# Varying an antibody Fv against a methylated-DNA–protein-cysteine S-methyltransferase

The target is methylated-DNA--[protein]-cysteine S-methyltransferase from Methanomicrobia.

Target sequence: MDESETFQEAVLKLVMRIPKGRVTTYGSIATEIKGSVHAARAVGQALARNPRPGVIPCHRVVRSDGDVGGYSRGIAKKIELLRAEGIEIEGRRVKNINEVLFQFSSFSSVETG

Starting heavy (HC) and light (LC) chains, each numbered sequentially: VH: QVQLVQSGAEVKKPGSSVKVSCKASGGSLSKSQVSWVRQAPGQGLEWMGWILSIYDQDNYAQKFQGRVIITADESSNTAYMELNSLKSEDTAVYYCAKGPEDSRKISLLELFSGFQIWGQGTMVTVSS VL: DIVLTQTPLSLPVSLGDQASISCRSSQSLLHSNGYTDLHWYLQKPGQSPKLLIYKASNRASGVPDRFSGSGSGTDFTLKISRVEAEDLGVYFCSQSYSGEKITFGAGTKLELK

Co-folded model of the target and the binder:
């Protein structure tokens, strides 16, 4: 995260990259921004303050154990959105989370050649 | 100063498809929320969907889901709207419109803070 | 979907009159962080819409100060302090609150008596 960009903006911009039908975890976002899962709670706080839920797809961020976690429009709405994207959910948990995980850093390259 | 220039008017038969282009004279369409909005004769404005190419995100109005495809080509700085299975009710002027361009100095909030620039509109007439 | 109801649908005026146009939302457009995603456009005859007011009360670049927007929550007003001939046309309110679906009011035609 550079000096002109807040932590919240960095979180929200990473969330914008998660495709429909995929999820990521609070810890994965924390690691991408800060290099450590210790920022996972701060990621959760940034997502709770998401001013445009539905455009910025914070519903695609779940816990590493598969629990869907919180959502500013409520857990039932989060589950509804995830199911509409083809993600299977049992109770409050993403089924087969490893099959739908999205990884950020595999394709980060600023140079060619 | 960015301008959006759309392709020319089209006359189509029911059941066919139309693809309208929207070329930006500057800036980067891929870094902006680009929407398509239509207006039937004598009627109001109807939002069809948006694309935000830099983040590979889109969203469509439920009415058009499955019939409309919005795309963009970064190399030509052009957005497209394709509407399939045309009906007479699809007779309208189709506008492309864009929000602010993404940058390090503007928040994600501002990408959706209204349509700052509109194309001139493309009349699509569907008649048998 | 968030429904926007504009009143009146037609507003006859004399030049120099004050004009007031109402937009009512079917649900609150106020975020907990104070943002309100309600915008106003003017469409002059034969022209594309143009942005007048964004986020309820902010004038777009080049918009004269005789235009003002106000309101929060569900009730919004666009005022023109002294109508000029170039102000005639159809005014639309629009919301981008949820980000899932952008909607427009039906429009208010500002026309000469």
């Amino acid at each position: 995260m550079d000096e002109s960009e807040t932590f919240q903006e960095a979180v929200l911009k990473l969330v914008m990259r998660i495709p429909k039908g995929r999820v990521t975890t609070y810890g994965s976002i924390a690691t991408e921004i800060k290099g450590s899962v210790h920022a996972a709670r701060a990621v959760g706080q940034a997502l709770a303050r998401n001013p445009r839920p539905g455009v910025i797809p914070c519903h695609r961020v779940v816990r590493s154990d598969g629990d869907v976690g919180g959502y500013s429009r409520g857990i039932a709405k989060k589950i509804e959105l995830l199911r509409a994207e083809g993600i299977e959910i049992e109770g409050r948990r993403v089924k087969n989370i490893n099959e739908v995980l999205f990884q950020f850093s595999s394709f980060s390259s600023v140079e060619t050649g | 100063q960015v301008q959006l220039v759309q392709s020319g008017a089209e006359v189509k038969k029911p059941g066919s498809s139309v693809k309208v282009s929207c070329k930006a004279s500057g800036g980067s369409l891929s870094k902006s929320q680009v929407s398509w909005v239509r207006q039937a004769p004598g009627q109001g404005l109807e939002w069809m969907g948006w694309i935000l190419s830099i983040y590979d995100q889109d969203n469509y109005a439920q009415k058009f889901q499955g019939r409309v495809i919005i795309t963009a080509d970064e190399s030509s700085n052009t957005a497209y709207m394709e509407l399939n299975s045309l009906k007479s009710e699809d007779t309208a002027v189709y506008y492309c419109a864009k929000g602010p361009e993404d940058s390090r100095k503007i928040s994600l909030l501002e990408l959706f803070s209204g349509f700052q620039i509109w194309g001139q509109g493309t009349m699509v007439t569907v008649s048998s | 979907d968030i429904v926007l109801t504009q009143t009146p649908l037609s507003l006859p005026v004399s030049l120099g009159d004050q004009a007031s146009i109402s937009c009512r939302s079917s649900q609150s457009l106020l975020h907990s962080n104070g943002y309100t995603d309600l915008h106003w456009y003017l469409q002059k005859p034969g022209q594309s819409p143009k942005l007048l007011i964004y986020k309820a009360s902010n004038r777009a670049s080049g918009v004269p100060d005789r235009f003002s927007g106000s309101g929060s929550g569900t009730d919004f007003t666009l005022k023109i302090s002294r109508v000029e001939a170039e102000d005639l046309g159809v005014y639309f309110c629009s919301q981008s609150y949820s980000g899932e679906k952008i909607t427009f009011g039906a429009g208010t035609k500002l026309e000469l008596k």

All structures here, and all verdicts on whether binding rises, falls or holds, are computed rather than measured.

## The K13 helix and the R52 loop

The first step is HC Y55L + LC D37S. HC Y55, in CDR-H2, lies against the target's helical residues K13, M16 and R17, while LC D37, in CDR-L1, forms a salt bridge with target R52. Predicted binding with this pair worsens sharply. The variant cannot be placed reliably, so its contacts are unknown. Losing a broad aromatic surface, a charge pair or both could be responsible.

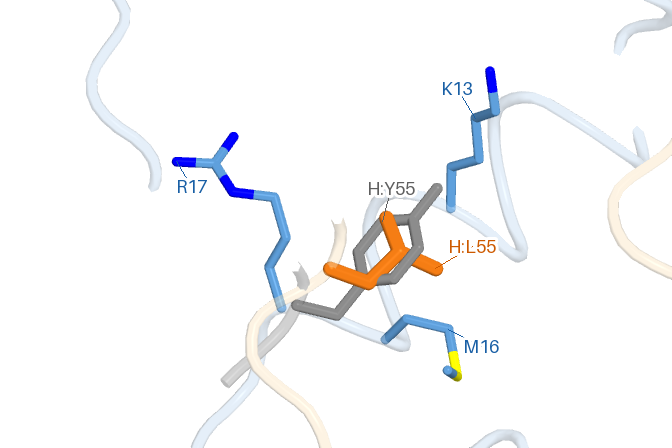
HC Y55L beside target K13, M16 and R17, with the old side chain gray, the new one orange and the target's residues blue. These views use one predicted model apiece and draw its polar contacts as dashes; the text goes by what most predictions agree on, which may be fewer bonds.

Next comes HC D102N + LC D37G. HC D102, in CDR-H3, pairs with target K13, and LC D37 with target R52. If the binder takes on these mutations, its engagement with the target will likely be impaired. Again the model finds no dependable pose. Asparagine keeps aspartate's shape without its charge, and glycine has no side chain, so the loss of either salt bridge is a plausible cause.

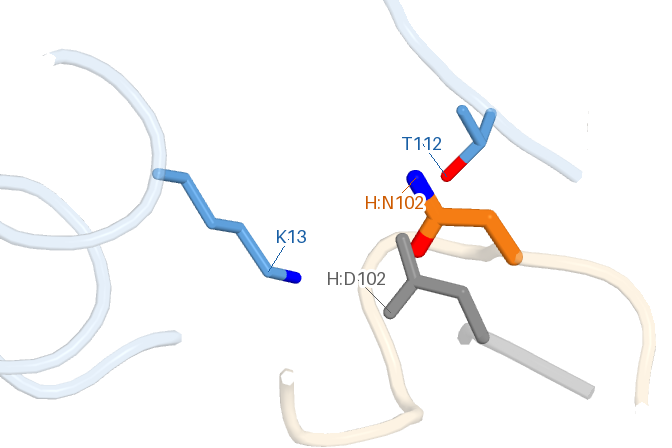
HC D102N with target K13 and T112.

The third step is HC Q57R + HC S107R. In CDR-H2, HC Q57 rests on target M16 and hydrogen-bonds to the backbone of M16 and I18. In CDR-H3, HC S107 only grazes target E9. Carrying both arginines, the binder is predicted to interact more strongly than the parent sequence, the best design so far, and this variant takes over that role.

The pose shifts, and HC L109 gains a backbone hydrogen bond to target E9 and contact with L12. HC R57 meets target P57 but sits near the like charge of R60, while HC R107 still only brushes E9. The arginines' own contacts do not explain the gain, which may come from the repositioning.

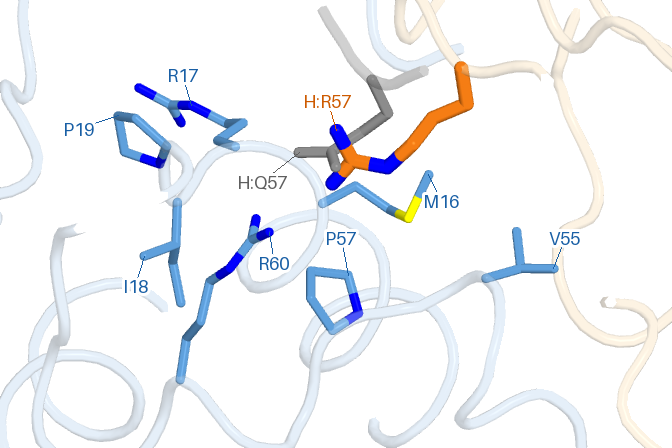
HC Q57R among target M16, I18, P57, R60 and their neighbors.

The new parent receives HC Y55P + LC D37G. Here HC Y55 touches target M16, and LC D37 still pairs with R52. The modelled interface is much poorer than the parent's, and no trustworthy pose emerges. As in the first step, both the ring and the carboxylate are gone. Proline may also distort CDR-H2.

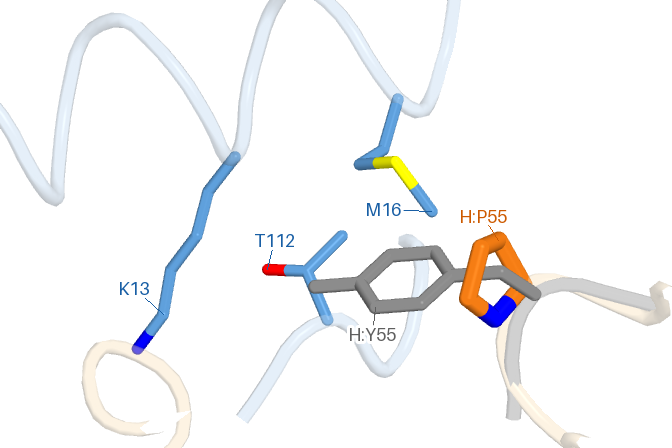
HC Y55P laid onto the parent's pose, with target K13, M16 and T112.

## Around M16, V55 and P51

The fifth step, HC R57Q + LC G99I, returns HC position 57 to glutamine. HC R57 lies on target P57 near R60, and LC G99, in CDR-L3, makes only glancing contact with target R52 and V55. The predicted effect is favorable, and the variant becomes the parent sequence, with HC R107 retained.

HC Q57 regains its contact and hydrogen bond with target M16, and LC I99 settles against V55. The pose moves again: HC D102 and S103 engage target K13 and HC R107 reaches M1, while HC L109 leaves E9 and L12 and HC F112 leaves R52. Removing a repulsive charge and adding hydrophobic contact could each help.

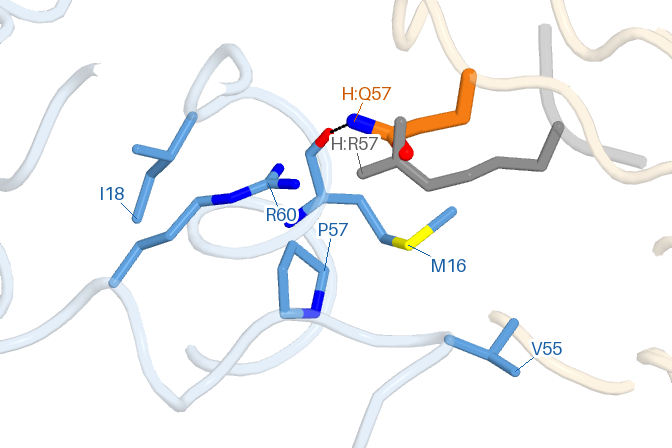
HC R57Q with target M16, I18, V55, P57 and R60.

HC Y55F + LC S98P follows. HC Y55 once more spans target K13, M16 and R17, and LC S98 in CDR-L3 just skims R52. The expected outcome is a large loss of binding, with no reliable placement of the variant. Phenylalanine keeps the ring, so either the tyrosine's hydroxyl matters or proline disturbs CDR-L3. This pair cannot tell those explanations apart.

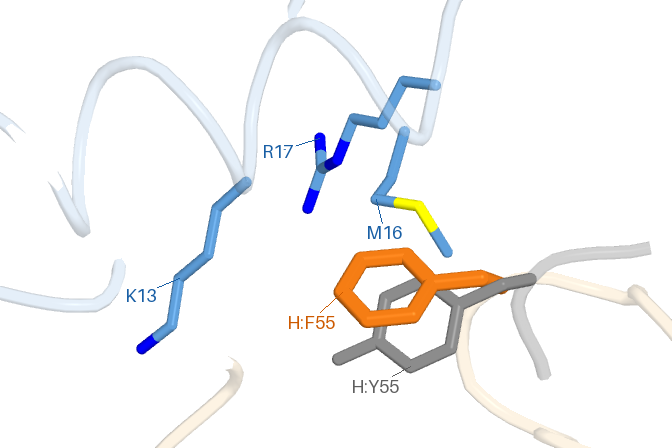
HC Y55F beside target K13, M16 and R17.

The seventh step is LC H31D + LC E100W. In this parent, LC H31 in CDR-L1 has no stable contact with the target, and LC E100 in CDR-L3 forms a salt bridge with R52. Computed binding with the two mutations improves, and both are carried forward.

LC D31 lies against target P51 and R52 and pairs with the arginine. LC W100 covers target M16 and V55 and hydrogen-bonds to the V55 backbone. LC D37 regains its bridge to R52, LC N33 meets P51, and HC L109 moves from P51 to R52. The mutations look complementary: CDR-L1 supplies the negative charge, leaving position 100 free for a large ring that suits the nonpolar patch.

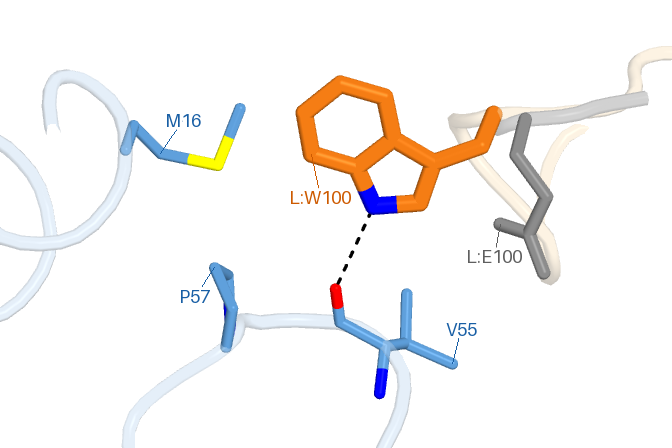
LC E100W with target M16, V55 and P57, the old binder laid onto the new pose.

Next is HC L109N + LC D31E. HC L109 nestles against target R52 and I56, while LC D31 touches P51 and pairs with R52. With these mutations, engagement will likely be severely impaired. HC N109 hardly reaches R52. LC E31 keeps the salt bridge but loses P51, and HC R107 leaves target M1. Since the charge pair survives, lost packing is the likelier cause.

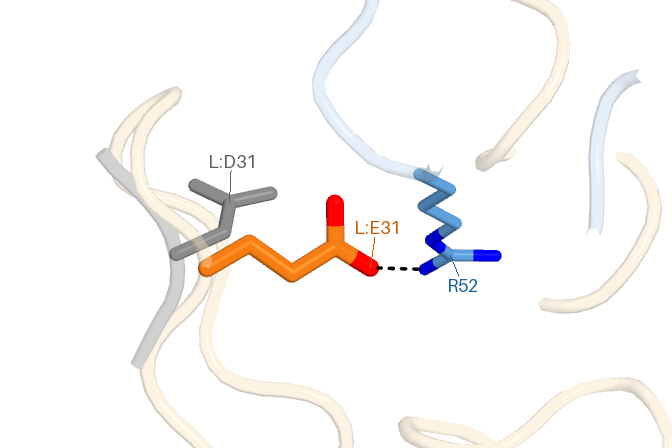
LC D31E with target R52, the old binder laid onto the new pose.

The ninth step is HC I54Q + LC W100V. HC I54 in CDR-H2 sits at the fringe of target R17, whereas LC W100 covers M16 and V55. Carrying this pair, the binder is predicted to bind far more weakly than the parent. HC Q54 adds a backbone hydrogen bond to R17, but LC V100 keeps only the packing against V55. HC R107 also loses target M1 and E5, and LC D31 loses P51. Valine is probably too small to replace the indole, although the glutamine may share the blame.

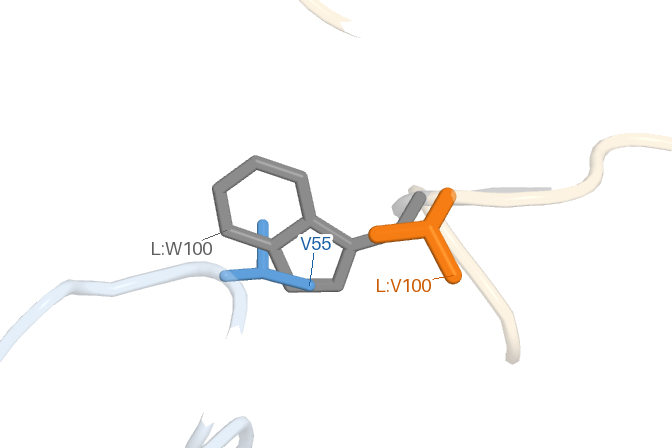
LC W100V with target V55, the old binder laid onto the new pose.

## CDR-H3 and the neighboring loops

The tenth step is HC I54L + HC L108I. HC I54 grazes target R17. HC L108 sits among target L12, K13, M16 and I56, with a backbone hydrogen bond to E9. The modelled interface is about as good as that of the parent, which stays in place. HC L54 remains peripheral, and HC I108 keeps everything except the I56 contact. Swapping these isomers seems to preserve enough hydrophobic bulk.

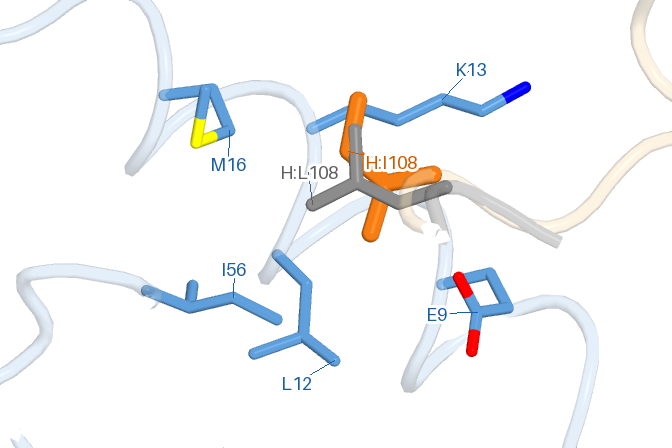
HC L108I among target E9, L12, K13, M16 and I56.

In HC I54V + HC R104L, both original residues lie at the rim, HC I54 near target R17 and HC R104 in CDR-H3 near M1. The predicted effect is neutral, so the parent is kept. The replacements make equally faint contact, which probably explains why even removing a charge matters little.

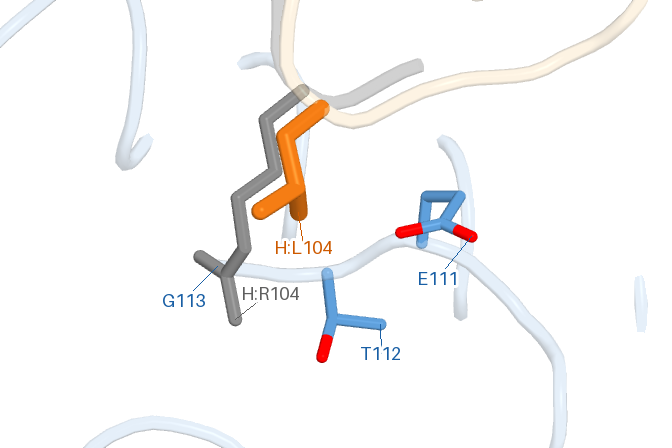
HC R104L with target E111, T112 and G113.

The twelfth step is HC F112M + LC Y97G. HC F112 in CDR-H3 only brushes target M16, while LC Y97 in CDR-L3 lies against R52 and makes a backbone hydrogen bond to it. The computed outcome is a large loss of binding.

The pose shifts, with HC M112 on target V55 and the LC G97 backbone bonded to R73. New contacts form at target N50 and P51, but HC Y55, D102 and S103 all lose K13. The two aromatic rings may help hold the loops in position to reach the helix and R52 together.

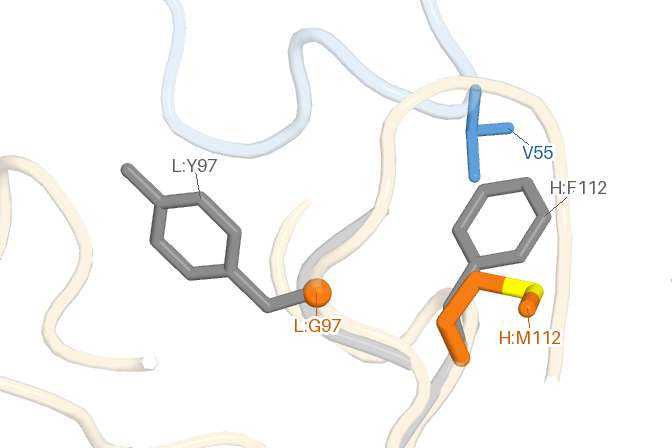
LC Y97G + HC F112M with target V55, the old binder laid onto the new pose.

Then comes HC L109A + LC S32N. HC L109 contacts target R52 and I56, and LC S32 in CDR-L1 skims N50 and P51. Predicted binding with this pair worsens. LC N32 gains packing and a backbone-to-backbone hydrogen bond with P51, but HC A109 scarcely meets R52. HC Y55 also loses target M16, and HC R107 its bridges to E5 and E9. As with asparagine earlier, position 109 appears to miss leucine's nonpolar reach.

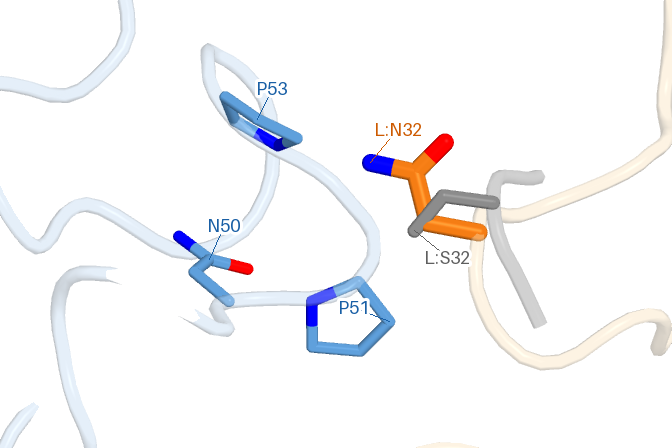
LC S32N with target N50, P51 and P53.

The fourteenth step is HC I106Q + LC N33M. HC I106 in CDR-H3 makes a backbone hydrogen bond to target K13, and LC N33 in CDR-L1 rests on P51. If the binder takes on these mutations, its engagement will likely be greatly impaired. Both contacts persist with the new residues, so they leave the loss unexplained.

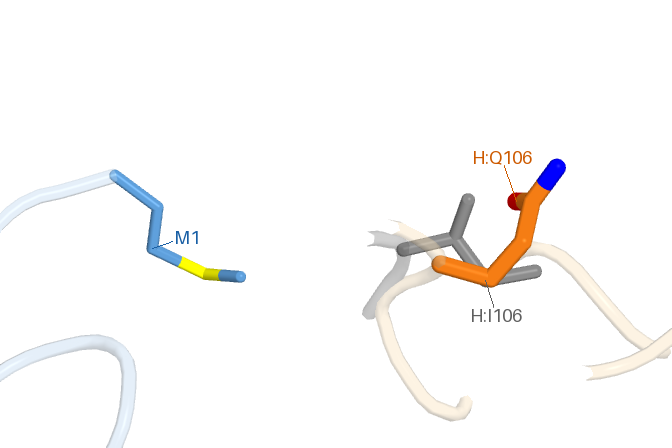
HC I106Q with target M1.

## What this target wants from a binder

The best design comes from the seventh step and carries HC S107R + LC H31D + LC G99I + LC E100W. It is predicted to bind far better than the start, with a confidently modelled interface.

Final sequences: VH: QVQLVQSGAEVKKPGSSVKVSCKASGGSLSKSQVSWVRQAPGQGLEWMGWILSIYDQDNYAQKFQGRVIITADESSNTAYMELNSLKSEDTAVYYCAKGPEDSRKIRLLELFSGFQIWGQGTMVTVSS VL: DIVLTQTPLSLPVSLGDQASISCRSSQSLLDSNGYTDLHWYLQKPGQSPKLLIYKASNRASGVPDRFSGSGSGTDFTLKISRVEAEDLGVYFCSQSYSIWKITFGAGTKLELK

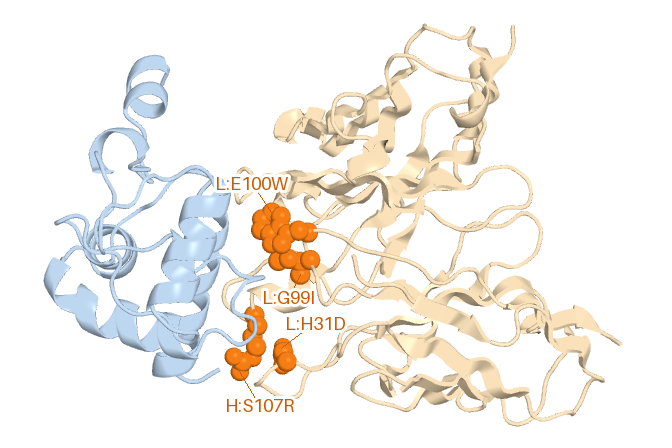
The whole final complex, target pale blue and binder pale orange, with side chains that differ from the start as orange spheres.

The predictions favor nonpolar bulk over the target's L12, M16, V55 and I56: leucine or isoleucine at HC 108, leucine at HC 109, isoleucine at LC 99 and tryptophan at LC 100. Around that patch they favor complementary charges, with HC D102 facing target K13, HC R107 facing E5 and E9, and LC D31 and D37 facing R52. HC Y55 lies along the helix, HC Q57 bonds to the M16 backbone, and LC Y97 lies against R52. At the rim, HC 54 tolerates other aliphatic residues and HC 104 accepts leucine.

The predictions disfavor variants that replace those tyrosines, neutralize HC D102 or LC D37, or shrink HC L109 or LC W100. Changing HC I106 and LC N33 together also fares badly. Because every step pairs two mutations, these preferences for individual positions remain inferences.